Researcher: The target is a Suppressor of fused-like domain-containing protein from Streptomyces.

Target sequence: MPPSTASPAFAPPSTASVTRCYCVPGTPQARSAADWFFAADNQGCRDWSIPWPPQHPASTDPHVWLTEDPWHDENPERILEAEPLSRFLLQFTLHEASGIAPFNAWTLVMPVNRLEPLWDFLRPVPLSPFLPTYGADRFYAAPGLLASVSVDENQATVAFGALHRETLASLRRYDFPWARFDE

Starting minibinder: MFEEIAIKLVGENGPLGKLRRLVEEIEDEEIKEYYEKILDKAEKFVFDFVEAFINEGLEKLDEAINDYLS

Computed backbone of the complex, before any changes:
Amino acid sequence: MPPSTASPAFAPPSTASVTRCYCVPGTPQARSAADWFFAADNQGCRDWSIPWPPQHPASTDPHVWLTEDPWHDENPERILEAEPLSRFLLQFTLHEASGIAPFNAWTLVMPVNRLEPLWDFLRPVPLSPFLPTYGADRFYAAPGLLASVSVDENQATVAFGALHRETLASLRRYDFPWARFDE
Amino acid sequence: MFEEIAIKLVGENGPLGKLRRLVEEIEDEEIKEYYEKILDKAEKFVFDFVEAFINEGLEKLDEAINDYLS
């Protein structure tokens, strides 16, 4: 079972490389009469799609479907993302930005109340949780800093992406069980 | 660095690039225009986000998020 909640949500991590770890190389399926796949995670374990072709008046924001492990089953389970396409694109942007940020840190699992000092500092992005299965992520921001918080019952993990070393370094003031902290 | 984020999202192989290429093939102009508006807003956010992060402007970041979500 993949352990990290800070990386793209994943298939088993022991399956290794981008192509092999993705559960199967996934090219978005443009030719599905029901769906067009437009995004995938770095590991290829998740595909996002919209209904295709468009069937509604132009004012309808289409639903986004998540397909997990698209190659393991003949009929993989589809999960509805909480946000429609227009808002999903914001979520996906924040998700990708936090992963690409030059300075990163993330925590081990900790009690959710350990997050309380962050709320004076971070501003929530007003979106439904992203990836509604497996520790759905909520995004928070501050200047030069993105945070992704995953909560499951009373347990939480936090992942940070920072533009500058000093911004990340300031997070050392929080007494978290760091699994990674870039210098 | 954050320019990489913009390229990865808006570029040909990113989700916005892939969606825009698909939308350009839509024949119904009303549907095409609606999807183009969604993509234009998302692209604007990507650039506003990159600018806000480079300049470390909390107010600008709030503006970009709120404008996008409005």

Modeller: All structures and outcomes here are computed predictions about the binding interface, not measurements.

Researcher: What does L19→F do in the binder's second helix?

Modeller: It is predicted to diminish binding. Leucine rests against target F38 and L89, while phenylalanine keeps F38 and trades L89 for W36 and L85. Binder L16 also loses L89, so the ring may disturb the surrounding fit. The starting design remains the current lead.

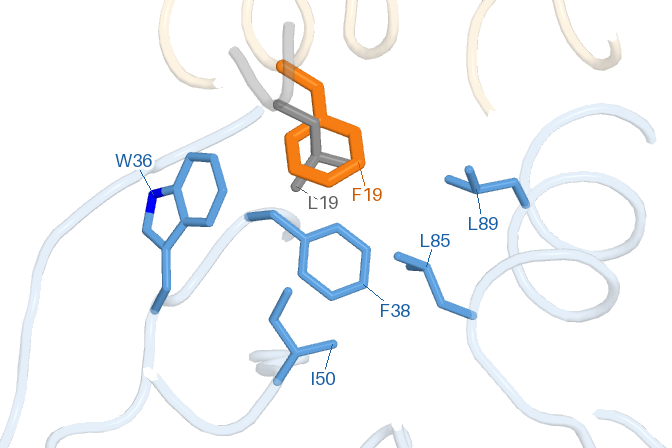
L19→F near target W36, F38, L85 and L89, with the old side chain gray, the new one orange and target residues blue. Here and below, any dashes link polar atoms that lie close in one sampled model; the discussion ignores those that don't recur across predictions.

Researcher: And M1→F, at the binder's N-terminus?

Modeller: The binder is predicted to bind more tightly. Methionine only grazes target I100, whereas phenylalanine lies against I100, A101 and L163, the last of which binder F2 gives up. A rigid ring probably covers this nonpolar patch better. This becomes the current lead.

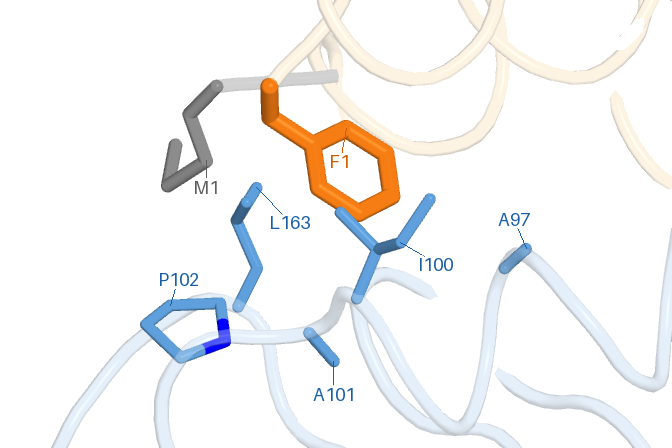
M1→F beside target I100, A101 and L163.

Researcher: What about K8→R in the first helix?

Modeller: Predicted binding is essentially unchanged. Arginine preserves lysine's salt bridge to target E96 and its contact with I100, but drops the hydrogen bond to N42. Either positive side chain seems to serve, and K8 stays.

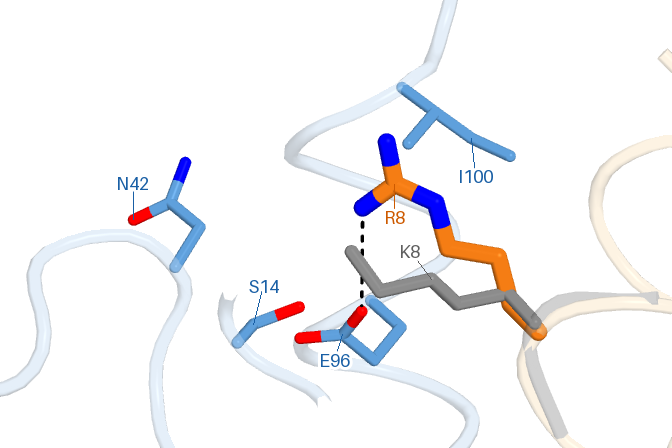
K8→R with target N42, E96 and I100.

Researcher: How does L9→N fare with Y34→W?

Modeller: The pair is predicted to destabilize the complex. In the first helix, L9 sits against target F92, T93 and E96, while asparagine offers only a hydrogen bond to T93. In the third, tryptophan shifts along the target's A58–P62 loop, bonding to the A58 backbone. Lost nonpolar packing at position 9 is a plausible cost, but the effects aren't separable. Neither is kept.

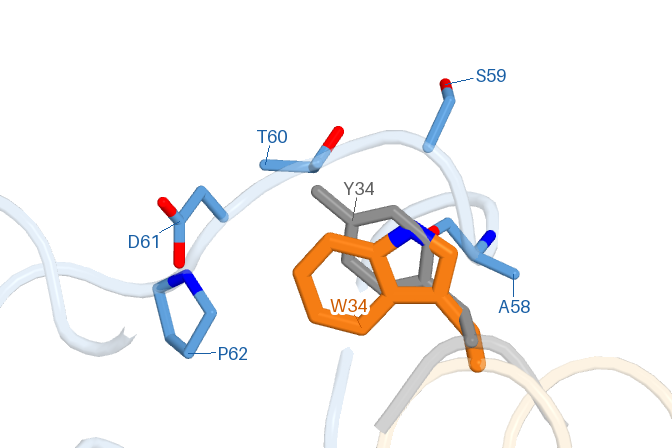
Y34→W along target A58 to P62.

Researcher: Suppose the next round combines F1→M with L58→H.

Modeller: That design is predicted to bind more weakly. Histidine in the fourth helix keeps leucine's contact with target P143, adds R123 and A142, and hydrogen-bonds to the F121 backbone. Methionine, however, gives up the I100, A101 and L163 patch, consistent with phenylalanine's earlier benefit. The current lead stands.

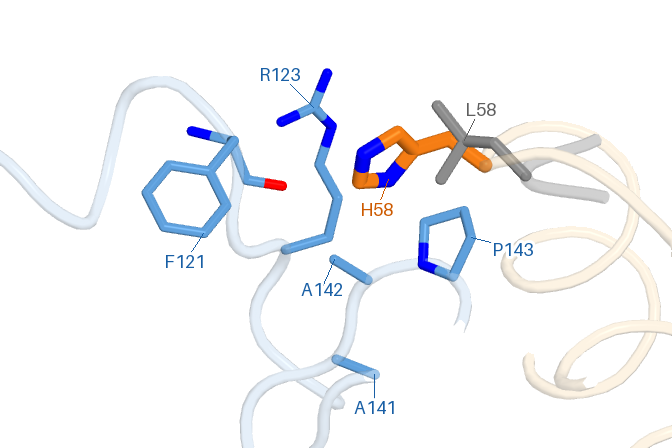
L58→H among target F121, R123, A142 and P143.

Researcher: What does L19→F do with F1 in place?

Modeller: It is predicted to diminish binding sharply. The ring exchanges target F38 for W36 while retaining L85 and L89, and binder F1 loses I100 and A101. In both backgrounds the extra bulk seems to unsettle contacts elsewhere, so L19 stays.

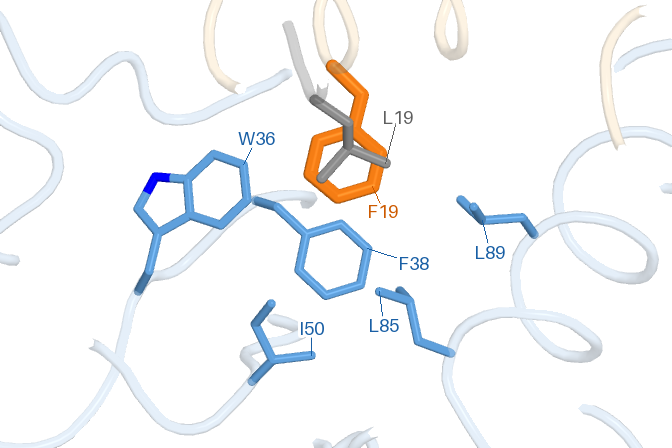
L19→F against target W36, F38, L85 and L89.

Researcher: And K18→R together with F49→Y?

Modeller: Weaker binding is predicted. In the second helix, K18 leans on target F38, which arginine only brushes. In the third, F49 contacts target L94, A97 and L146, but tyrosine retains just L94. Its hydroxyl may suit that nonpolar site poorly, though either mutation could be responsible. Both are dropped.

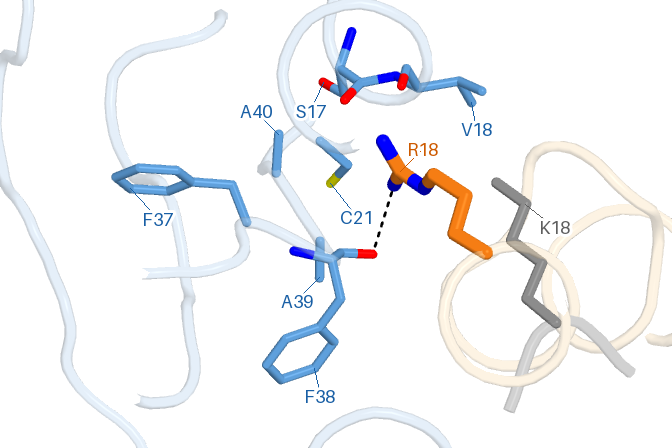
K18→R near target F38 and A39.

Researcher: What happens with L61→Y in the fourth helix?

Modeller: Predicted stability hardly moves. Tyrosine replaces leucine's contact with target A142 with packing against A141 and P143 and a hydrogen bond to the G144 backbone. These bring no evident gain, so L61 remains.

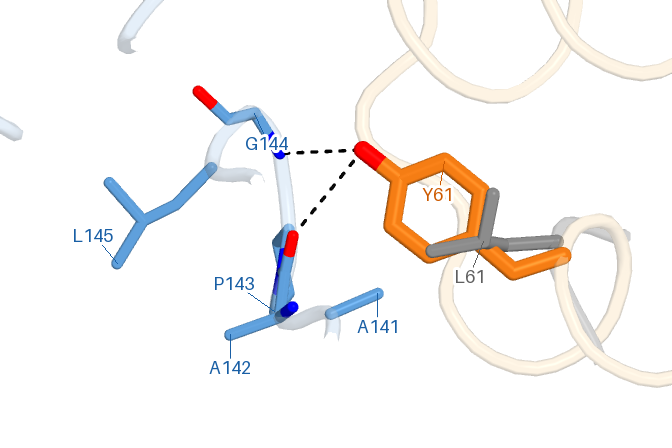
L61→Y beside target A141 to L145.

Researcher: How about Y34→L, L61→I and I65→K together?

Modeller: They are predicted to destabilize the complex substantially. Leucine only skims the target loop where Y34 lay along A58, S59 and T60. Isoleucine loses target A142, and lysine contacts P126 in place of V125. The combined loss of packing could explain the result, and none carries forward.

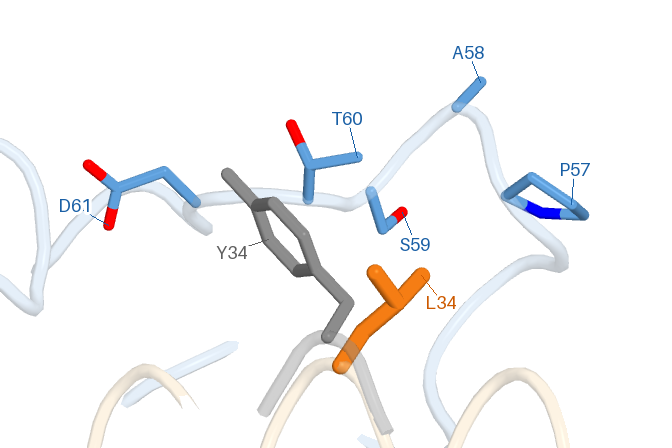
Y34→L by target P57 to D61.

Researcher: And I31→Y, Y35→W and F53→L, all in the third helix?

Modeller: This binder is predicted to bind much more weakly. Y31 adds target Q55 and T60 to isoleucine's P54 and H56, while W35 leaves P54 and bonds to the T60 backbone. L53 gains a backbone hydrogen bond to target G144 but loses L145. Crowding at one end of the helix or thinner packing at the other might be responsible. The current lead holds.

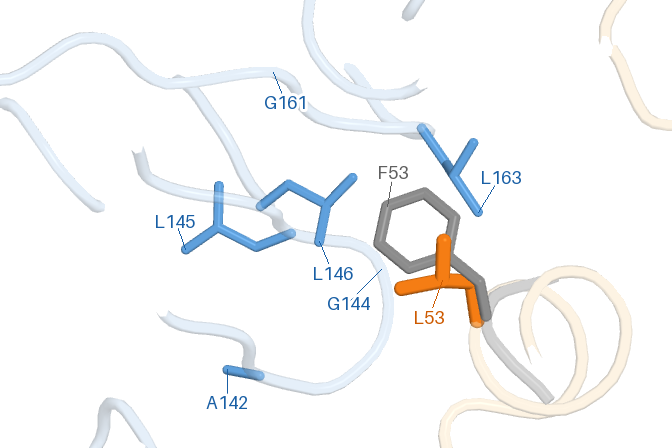
F53→L near target G144, L145 and L146.

Researcher: What comes of L22→K with I31→D?

Modeller: Together they are predicted to boost binding. In the second helix, lysine keeps leucine's contacts with target W36 and W52, presumably through its long hydrocarbon stem. Aspartate gives up target P54 but hydrogen-bonds to H56 and the A58 backbone, and rests against P57. Binder K18 and L19 also pick up target W36. Neither mutation can take sole credit, and both enter the current lead.

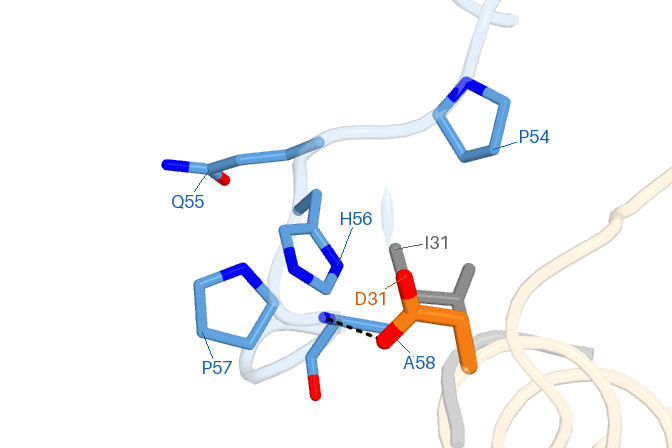
I31→D at target P54 to A58.

Researcher: Then I5→L with D31→L?

Modeller: The predicted complex is about as stable as before. L5, in the first helix, adds target E96 to isoleucine's A97 and I100. L31 exchanges aspartate's hydrogen bonds for nonpolar contact with target P54 and P57. That loop may accept either chemistry, unless the mutations offset each other. I5 and D31 stay.

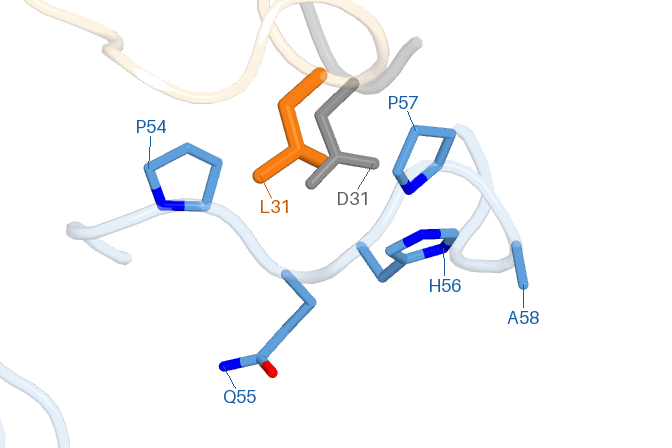
D31→L alongside target P54, H56, P57 and A58.

Researcher: What about Y34→F, E56→S and D62→E?

Modeller: The set is predicted to stabilize the complex. F34 still covers target A58 to T60, without tyrosine's hydrogen bond to the D61 backbone. S56, in the loop before the fourth helix, keeps target P143 but loses G144 and the bond to H164. Within that helix, the longer E62 forms a salt bridge with target R123, which aspartate hardly reached. That pairing may help, though it isn't isolated. All three join the current lead.

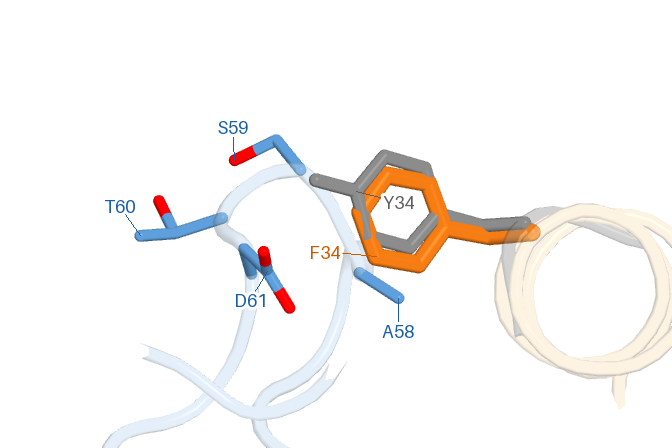
Y34→F over target A58 to D61.

Researcher: How do K8→R, D31→A and I65→L do?

Modeller: They are predicted to diminish binding. R8 again keeps target E96 and loses N42, and L65 touches V125 as isoleucine does. Alanine abandons the hydrogen bonds to target H56 and A58, and seems too small to substitute packing as leucine did. That is a likely but unproven cause, and the set is discarded.

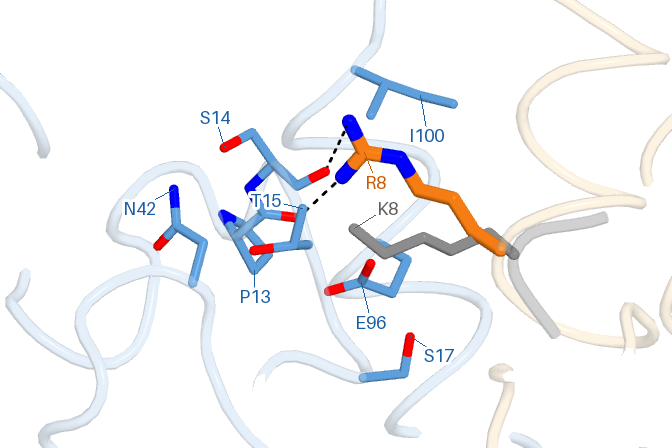
K8→R near target N42, E96 and I100.

Researcher: And L61→M alone?

Modeller: It makes no real difference to predicted binding. Leucine here just grazes target A141, and methionine brushes more of the A141–L146 stretch without settling against it. The position appears tolerant, and L61 stays.

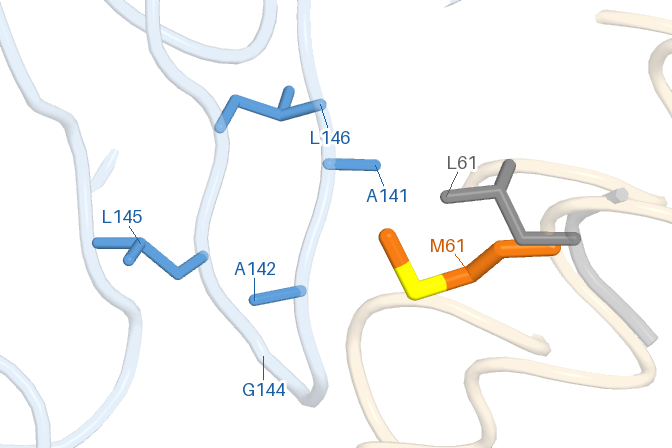
L61→M near target A141, A142, G144, L145 and L146.

Researcher: What follows from K8→V, P15→V and F53→Y?

Modeller: Far weaker binding is predicted. V8 retains target I100 but cannot make lysine's bonds to E96 and N42. V15, in the second helix, touches target F38 and F92 as proline does. Y53 keeps phenylalanine's neighbors and adds a hydrogen bond to the target's G161 backbone. Losing the charge may matter, but these contacts don't settle the cause. None is retained.

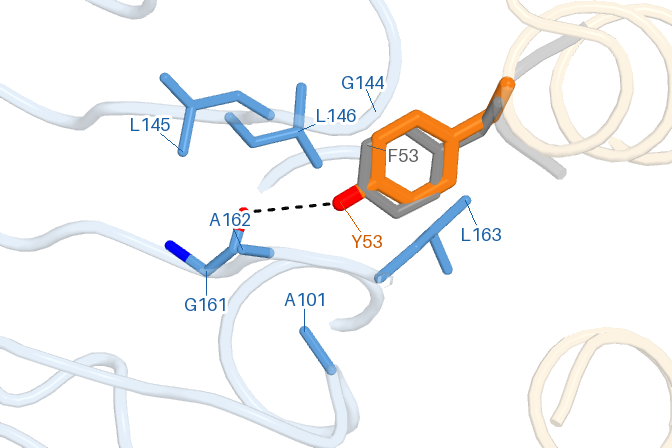
F53→Y among target G144, L145, L146, G161 and L163.

Researcher: What does F53→H do by itself?

Modeller: It is predicted to destabilize the complex markedly. Histidine keeps target G144 and L163 but loses L145 and L146, and binder I54 loses L163. The smaller, more polar ring probably fills this leucine-lined site poorly. F53 stays.

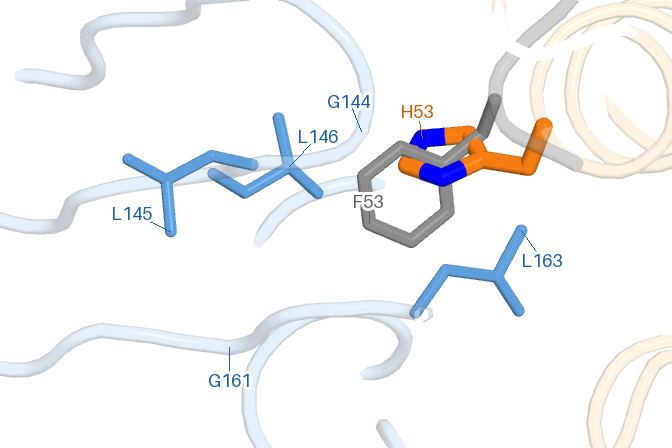
F53→H facing target G144, L145, L146 and L163.

Researcher: Which design comes out best overall?

Modeller: The current lead, carrying M1→F, L22→K, I31→D, Y34→F, E56→S and D62→E. It is predicted to bind far more tightly than the start, with a confidently modelled interface.

Its sequence: FFEEIAIKLVGENGPLGKLRRKVEEIEDEEDKEFYEKILDKAEKFVFDFVEAFINSGLEKLEEAINDYLS

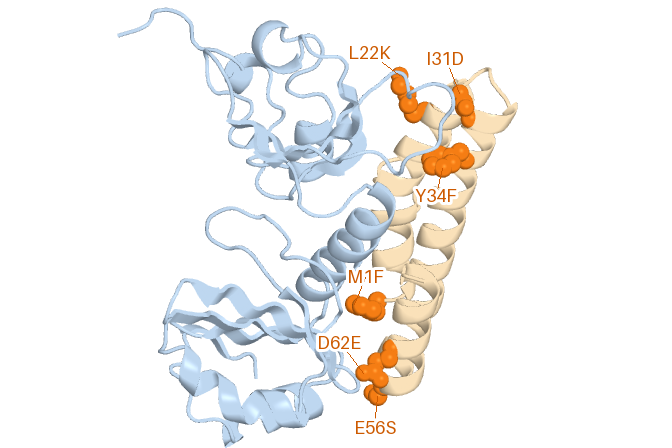
The final complex, with the target pale blue, the binder pale orange and side chains that differ from the start as orange spheres.

Researcher: So what does this target want from a binder?

Modeller: The predictions favor broad nonpolar packing. Single mutations support phenylalanine at binder position 1 against target I100, A101 and L163, phenylalanine at 53 against L145 and L146, and leucine at 19 by F38 and L89. Combined mutations suggest, less firmly, keeping L9 near target F92, F49 near L94 and A97, and phenylalanine or tyrosine at 34 along A58 to T60.

Around that core, they favor a positive residue at 8 for target E96, glutamate at 62 for R123, and a long side chain at 22 across W36 and W52. Position 31 seems to need either hydrogen bonds or packing with the target's P54–A58 loop, while 61 is permissive. They argue against phenylalanine at 19, histidine at 53, and trading established nonpolar contacts for an added hydrogen bond.